# Reading a nanobody interface on a RelE/StbE toxin

The starting design is a 116-residue nanobody (VHH) that sits against the helices and N-terminal strand of a type II toxin-antitoxin mRNA interferase toxin, of the RelE/StbE family, from Lactobacillaceae. All structures and binding effects here are computed predictions, and none has been measured.

Target sequence: MKVFKTKQFDKNFQKYVRSDGDKEKFIQALLILTDGRKLPKNEYHDHQLLHQRNGVRDFHLASDLVVVYYRIIEDRIEFLDVGPHSKVFKKFRKF

Starting nanobody: QVQLVESGGGLVQPGGRLRLSCAASGFTEEPILYQWYRQSPGTERELVAAILPQFRLTDYGDSVKGRFTISRDNAKTTVYLEMNSLKPEDTATYYCSAHHDGRQYWGRGTQVTVSS

Predicted structure:
């Protein structure tokens, strides 16, 4: 599995993913995704984003901390953004 | 062939310093995650430190926070564990681990002994 990240994701990752709990939850999510498995829905609330191109999904690291990612094919994942729900979805609601 | 080789272990006095190295070779792409574990006889392996180089993320076990630092060289071939303010409780075999392509790889370990 090849992992890609946007510049926006890299900037916001450093800004928002700071607590030990958030870091550990992201590490776990990354290992699951790169192994080609689906994220546990009860822990991550992983779901497809409506009104976006195919393959755009999000999951939660905390109640108000969301990761938006894109999975094209079984061998590639791209992290698009991370941050508070309102900040992240403001961008992705503008089609 | 994938290989992880630890070095830099040894005998050191309490309050001392050591730097462990983990040379990674044989990977077609850099592993997504490197970790250091340690184990004393009669105990389970304990996570000491983790680094996600592509995400610039480091994390530490509670017992080593503020004393140990994990890092990775710019050539992406070596992971380090800088150990400061060493205590007798840090005495263990230290293992390097890497996650790549859904698999976890282990080195053979290096012994660290903290004693007067």
């Amino acid at each position: 599995m090849k992992v890609f990240k946007t510049k926006q994701f890299d900037k916001n990752f450093q800004k928002y993913v700071r607590s030990d709990g958030d870091k550990e939850k992201f590490i776990q999510a990354l290992l699951i995704l790169t192994d080609g498995r689906k994220l546990p829905k009860n822990e991550y609330h992983d779901h497809q984003l409506l009104h976006q191109r195919n393959g755009v999904r999000d999951f939660h690291l905390a109640s108000d901390l969301v990761v938006v990612y894109y999975r094209i094919i079984e061998d590639r994942i791209e992290f698009l953004d991370v941050g508070p729900h309102s900040k992240v979805f403001k961008k992705f609601r503008k089609f | 062939q994938v290989q992880l080789v630890e070095s830099g272990g040894g005998l050191v006095q309490p309050g001392g310093r050591l730097r462990l190295s983990c040379a990674a070779s044989g990977f077609t792409e850099e592993p997504i995650l490197y970790q250091w574990y340690r184990q004393s006889p009669g105990t389970e392996r304990e996570l000491v430190a983790a680094i996600l180089p592509q995400f610039r993320l480091t994390d530490y076990g509670d017992s080593v926070k503020g004393r140990f630092t994990i890092s990775r060289d710019n050539a992406k071939t070596t992971v380090y564990l800088e150990m400061n303010s060493l205590k007798p409780e840090d005495t263990a075999t230290y293992y390097c681990s890497a996650h790549h392509d859904g698999r976890q790889y282990w080195g053979r370990g290096t012994q660290v002994t903290v004693s007067s």

Numbering runs sequentially along each chain, without an antibody scheme. CDR2 supplies most of the contact: the binder's L52, F55 and L57 cover a hydrophobic patch that includes target F9, F13, F26, I27 and L30. From CDR1, I32 rests on target V3 and L30, and L33 on target I27 and L31. CDR3 touches target M1 and L31, and framework K65 forms a salt bridge with target D20.

Each round changes the binder and compares the result with the reference, meaning the best design so far.

## CDR3 and the edges of the site

Round 1 is D101->N, in CDR3, where the aspartate hydrogen-bonds to the backbone of target M1. The change ranks better and is carried forward. N101 only grazes M1, while binder D59 picks up contact with target E24. The contacts don't explain the gain, though shedding a charge may make this edge cheaper to desolvate.

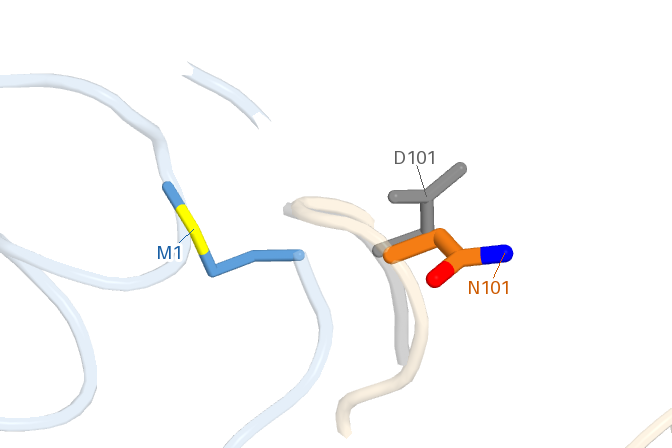
D101->N beside target M1, with the old side chain in gray, the new one in orange and target residues in blue. In every panel, a dashed line is a polar contact in that particular model; a bond that most other predictions lack is treated as absent in the text.

Round 2 combines D59->S/H99->R. D59, in CDR2, sits close to the target's acidic D20 and E24, and H99, in CDR3, leans on target L31. The calculation favors the pair, which joins the reference. S59 touches target K23, while R99 keeps the L31 contact and forms a salt bridge with target D35, albeit near target R37. Relieved repulsion at 59 and the new ion pair are both plausible contributors.

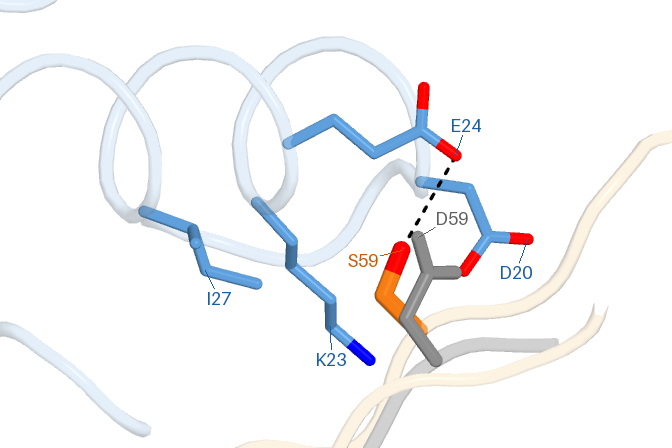
D59->S with target D20, K23, E24 and I27.

Round 3 tries Q54->F/R99->Y. Q54, in CDR2, hydrogen-bonds to the backbone of target V3 and, through its own backbone, to target K5; R99 has the L31 and D35 contacts just described. This design scores above the reference and replaces it.

F54 lies along target V3, F4 and K5 and retains the backbone bond, while Y99 stays on L31 without the salt bridge. Binder F55 loses contact with K5, and R56 now pairs with target D10, close to the like charge of K5. Covering the strand with a ring may be worth more than the lost polar contacts, but neither change is tested alone.

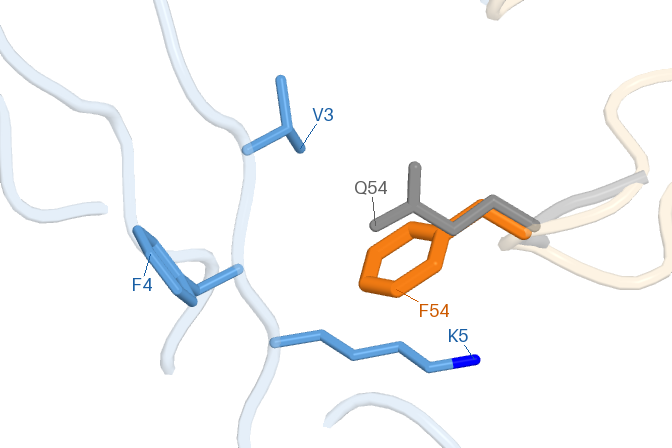
Q54->F with target V3, F4 and K5.

## CDR1 and CDR2 over the helices

Round 4 makes L33->K in CDR1, where the leucine covers target I27 and L31. The change is predicted to weaken binding greatly. K33 reaches only L31, and CDR2 loosens too: L52 leaves target F26, F55 leaves target F13, and T58 loses its backbone bond to target K23. A charged tip is probably a poor match for this nonpolar helix face.

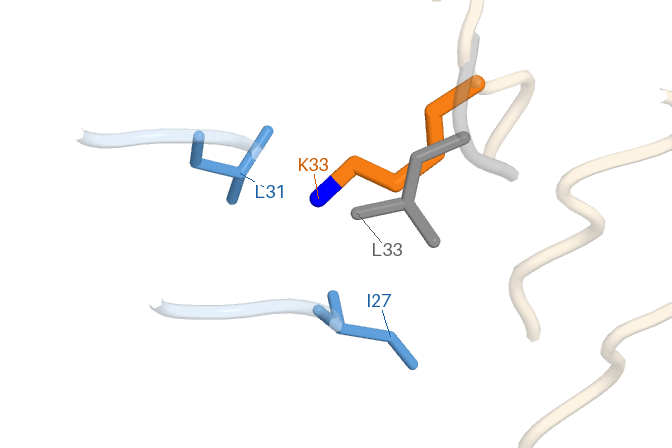
L33->K with target I27 and L31.

Round 5 turns to CDR2 with F55->L. The phenylalanine nestles among target V3, F9, F13, F26, L30 and F79, and its backbone bonds to target Q14. Leucine ranks far worse. It keeps F9, F13, F26 and the backbone bond but misses V3, L30 and F79, and binder L52 slips off target I27. Hydrophobicity alone seems insufficient when the side chain leaves part of the pocket empty.

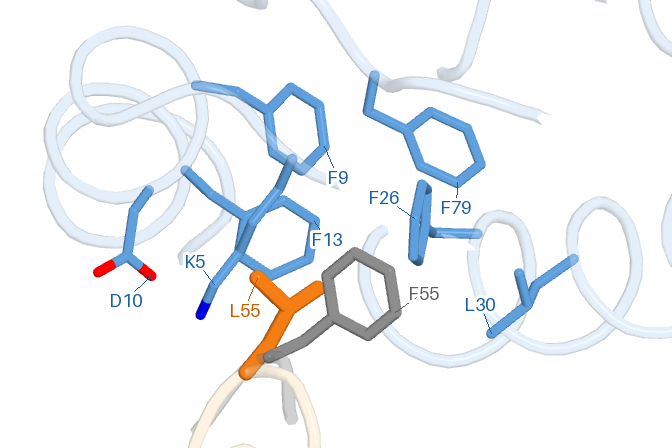
F55->L with target K5, F9, D10, F13, F26, L30 and F79.

In round 6, L33->P replaces the leucine lying on target I27 and L31. The calculation strongly disfavors it. Proline still touches both, and binder P31 and F55 gain contacts with the target strand, but I32 loses target L30 and L52 loses I27. Proline's constrained backbone may distort the loop. As with lysine, the disturbance spreads, suggesting that L33 helps seat its neighbors.

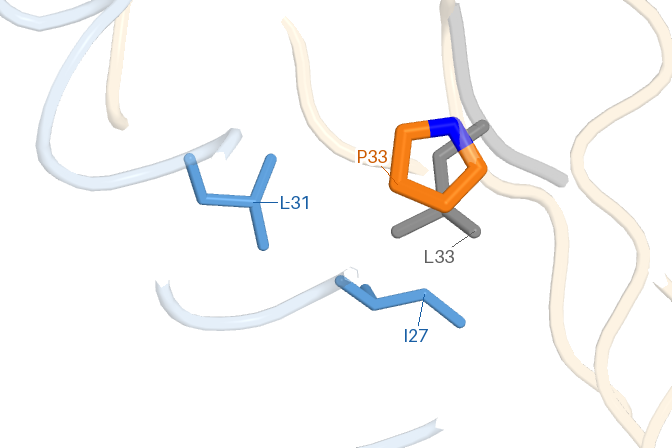
L33->P with target I27 and L31.

Round 7 is T58->R/S59->T. Both old residues meet target K23, T58 through a backbone hydrogen bond and S59 by side-chain contact. The pair ranks about level with the reference, which stays. R58 preserves the backbone bond, as might be expected of an interaction that needs no particular side chain. T59 keeps K23 and adds a hydrogen bond to target D20, with no evident net benefit.

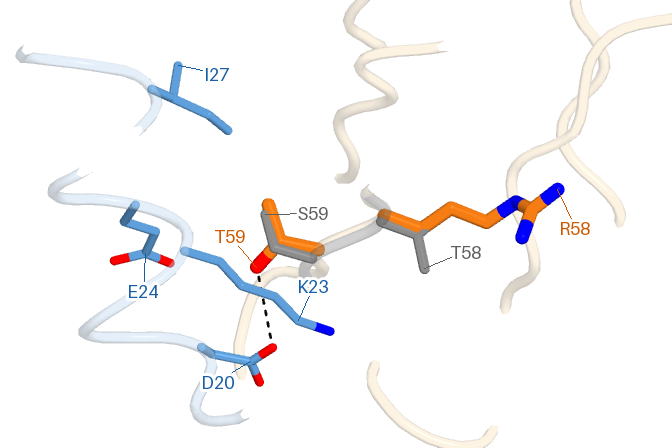
T58->R/S59->T with target D20, K23, E24 and I27.

Round 8 pairs L52->G/S59->Y. L52 rests on target F26, I27 and L30, and S59 on target K23. The result scores far below the reference, and the pose shifts. Y59 reaches target D20, E24 and I27 and hydrogen-bonds to E24, but G52 makes no lasting contact. Binder L33 also loses target L31, and F55 loses V3 and F13. A cavity at 52 is a likely cause, though the bulky tyrosine could also displace the loop.

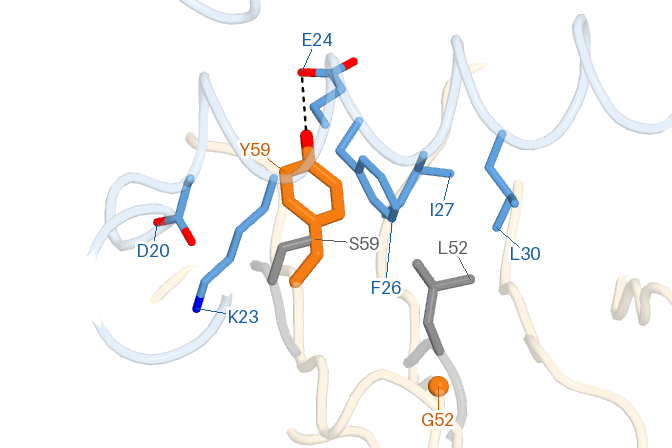
L52->G/S59->Y with target D20, K23, E24, F26, I27 and L30.

Round 9 tests L57->F, at a CDR2 leucine touching target F13, K23 and I27. This is expected to hurt considerably. The ring keeps those partners and adds target F26, yet binder L52 loses F26 and L30, and F55 loses F13. The larger residue appears to win its extra contact by crowding its neighbors off the same surface.

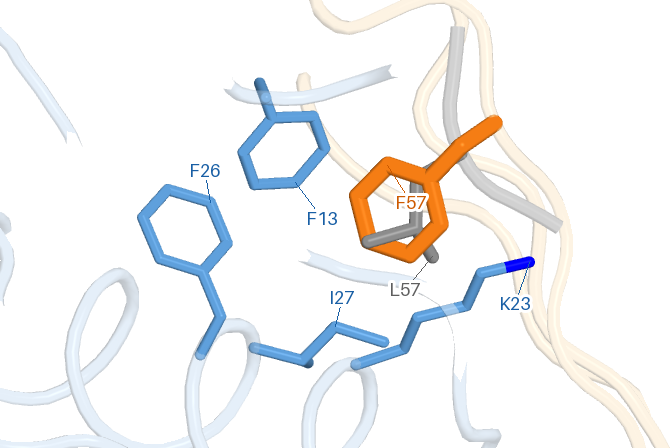
L57->F with target F13, K23, F26 and I27.

## The CDR2 tip and its flanks

Round 10 brings F54->E/R56->K. F54 covers target V3, F4 and K5, while R56 pairs with target D10 and leans on Q14, with K5 nearby. The design ranks worse. E54 holds only the backbone bond to K5, forming no salt bridge with it, and K56 just brushes Q14. Lost strand coverage and the lost D10 pairing could each matter; keeping a positive charge at 56 does not preserve arginine's contacts here.

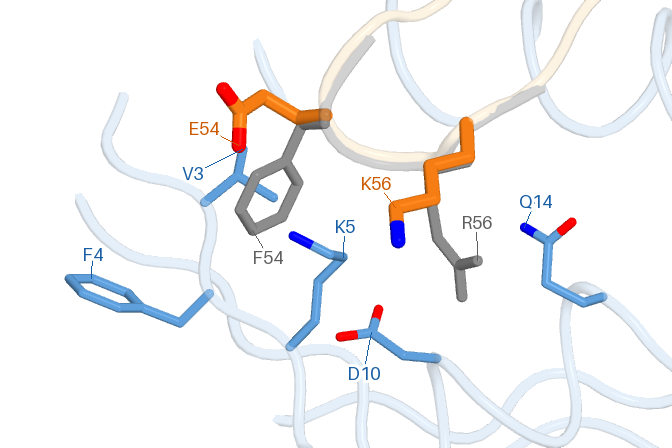
F54->E/R56->K with target V3, F4, K5, D10 and Q14.

Round 11 applies F55->W/R56->D to the ring in the target's aromatic pocket and the arginine paired with target D10. Predicted binding is much weaker. W55 retains the hydrophobic partners and adds target K5 and a hydrogen bond to D10, but its backbone bond to Q14 goes, as does that from binder F54 to K5. D56 has no stable partner. The indole may force the backbone out of position, or the acid may be unwelcome near D10.

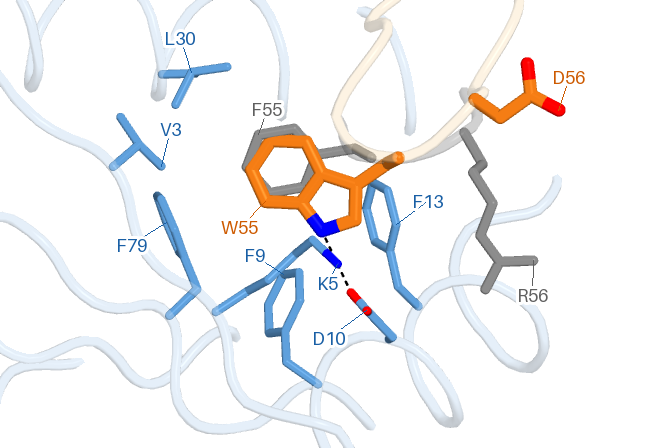
F55->W/R56->D with target V3, K5, F9, D10, F13, L30 and F79.

Round 12 consists of R56->Y/L57->D. R56 engages target D10 and Q14, and L57 touches target F13, K23 and I27. The calculation disfavors the combination. Y56 makes a backbone bond to Q14 but cannot replace the D10 salt bridge. D57 still touches F13 and pairs with K23, but gives up I27, and binder F55 loses F13. The new ion pair may soften these losses, since the drop is smaller than with phenylalanine at 57.

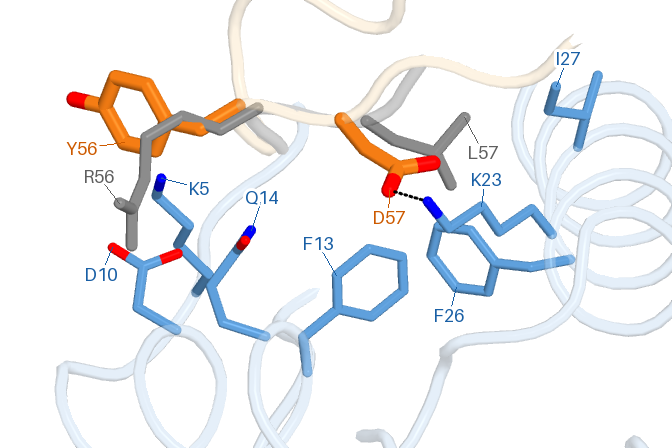
R56->Y/L57->D with target K5, D10, F13, Q14, K23, F26 and I27.

Round 13 introduces L52->F/F54->R, replacing the leucine on target F26, I27 and L30 and the ring along target V3, F4 and K5. It ranks far below the reference, in a shifted pose. F52 trades I27 for K5, and R54 pairs with target D10 while sitting near positive K5. Binder I32 moves from target L30 to F4 and K5, and L33 leaves I27. Extra bulk at 52 or lost strand contact at 54 could be driving the rearrangement.

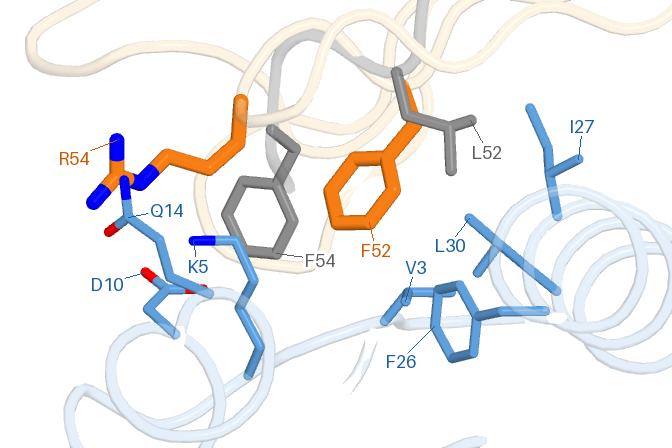
L52->F/F54->R with target V3, K5, D10, Q14, F26, I27 and L30.

## The pocket around target F9, F13 and F26

Round 14 is F55->S, at the ring that spans target V3, F9, F13, F26, L30 and F79. Serine is predicted to weaken binding sharply. It touches only F13, and the nanobody settles differently: I32 moves to target F4 and K5, and L33 exchanges target I27 and L31 for L30. This suggests that the ring fixes the binder's orientation as well as burying surface.

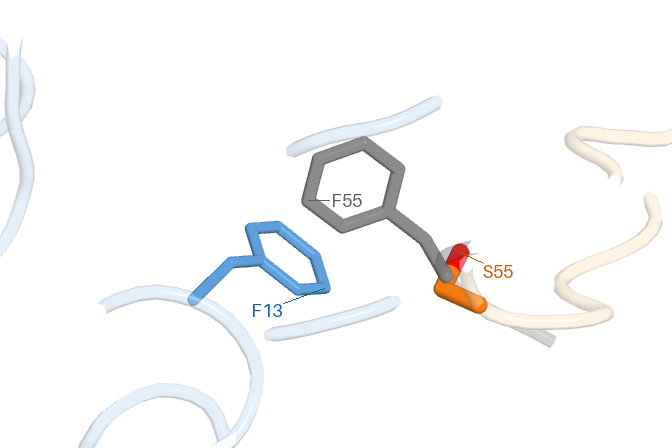
F55->S with target F13, the old binder laid onto the new pose.

Round 15 joins F55->I/R56->Q, changing the pocket residue and the partner of target D10 together. The pair scores far lower. I55 contacts target K5, F9, D10 and F13 but no longer V3, F26, L30 or F79, and Q56 hardly reaches Q14. Binder F54 picks up F79, while L52 loses target I27. A short, branched side chain probably fills the pocket poorly, and the missing salt bridge may add to the cost.

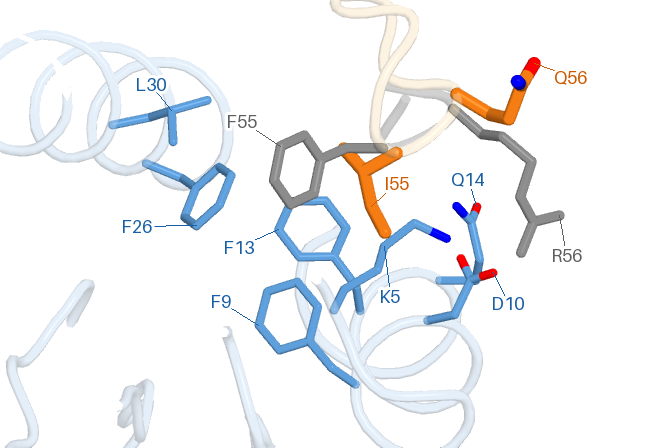
F55->I/R56->Q with target K5, F9, D10, F13, Q14, F26 and L30.

Round 16 uses F54->V/F55->M on the adjacent rings, one along target V3, F4 and K5 and the other in the pocket. It is heavily disfavored by the calculation. V54 makes only slight contact with K5. M55 reaches target K5, F9, F13, F26 and F79 but misses V3 and L30, and binder L52 again loses I27. Flexible methionine may imitate a flat ring imperfectly, though the uncovered strand could also be responsible.

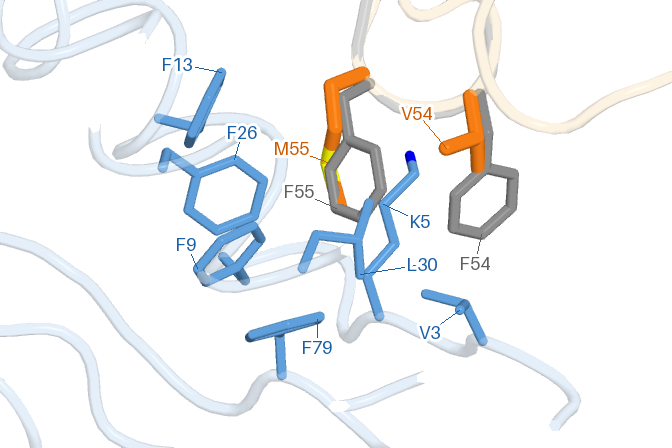
F54->V/F55->M with target V3, K5, F9, F13, F26, L30 and F79.

Round 17 makes F55->V/S59->A, at the pocket ring and the serine touching target K23. Together they are expected to hurt badly. V55 keeps only target F13, F26 and the backbone bond to Q14, and A59 has no persistent contact. Binder F54 gains target F79 and L52 loses I27, as with isoleucine. An underfilled pocket is the likelier cause, given how leucine and serine fare at 55 on their own.

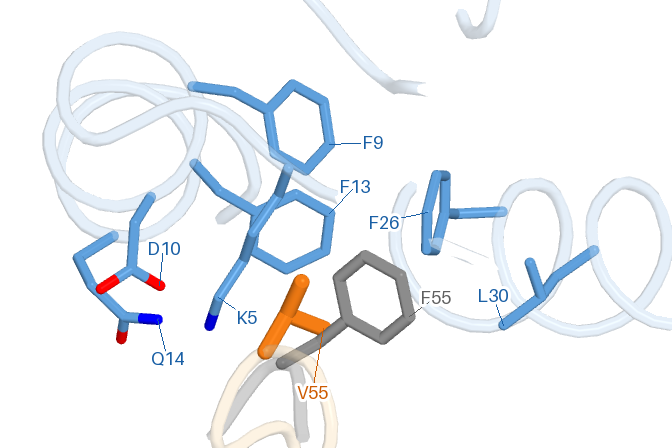
F55->V with target K5, F9, D10, F13, Q14, F26 and L30.

Round 18 tries F55->H, exchanging the ring among target V3, F9, F13, F26, L30 and F79 for an imidazole. The design ranks far worse. H55 hydrogen-bonds to target D10 and touches only D10 and F13, while the pose shifts and CDR1 rearranges much as it does with serine. Aromaticity is apparently not enough when the ring is smaller and polar.

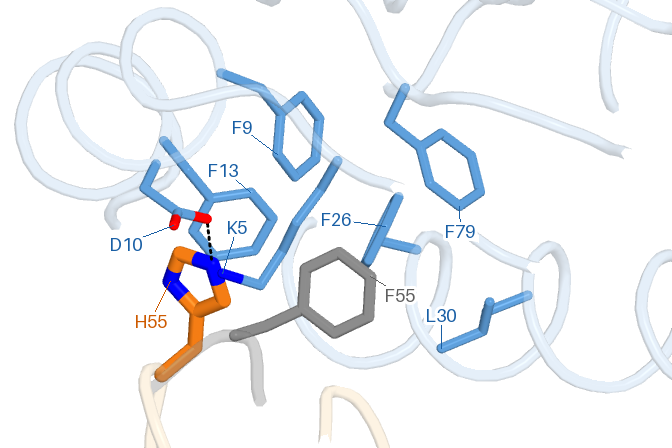
F55->H with target K5, F9, D10, F13, F26, L30 and F79.

## The whole interface

The best design is the reference from round 3, which differs from the start by Q54->F/D59->S/H99->Y/D101->N. It ranks far better than the starting nanobody, and its interface is predicted with confidence.

Final nanobody: QVQLVESGGGLVQPGGRLRLSCAASGFTEEPILYQWYRQSPGTERELVAAILPFFRLTSYGDSVKGRFTISRDNAKTTVYLEMNSLKPEDTATYYCSAYHNGRQYWGRGTQVTVSS

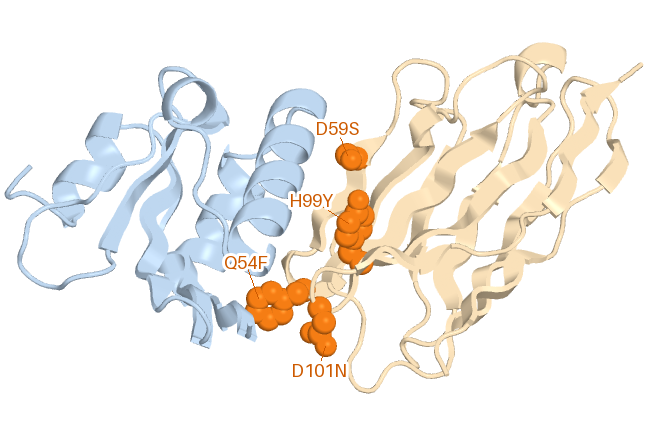
The final complex, with the target in pale blue, the binder in pale orange and side chains that differ from the start as orange spheres.

The predictions favor a binder that fits this target's hydrophobic patch closely. At its center they want phenylalanine at 55, in the pocket formed by target V3, F9, F13, F26, L30 and F79. Every design replacing it ranks far worse, and leucine, serine and histidine each do so alone. Around it, they favor leucines at 33, 52 and 57 over target F13, F26, I27, L30 and L31, although 52 is only ever changed alongside another position.

At the rim, the favored design has phenylalanine at 54 along the target strand, arginine at 56 beside target D10, tyrosine at 99 on target L31 and neutral asparagine at 101. A small, uncharged polar residue appears to suit 59, near target D20 and E24, and 58 seems tolerant because it bonds through its backbone. Apart from 101, these preferences rest on paired changes.

The calculations argue against lysine or proline at 33, extra bulk at 57, and smaller or polar residues at 55. They also caution against chasing a new hydrogen bond or salt bridge when it pulls neighboring side chains off the hydrophobic patch.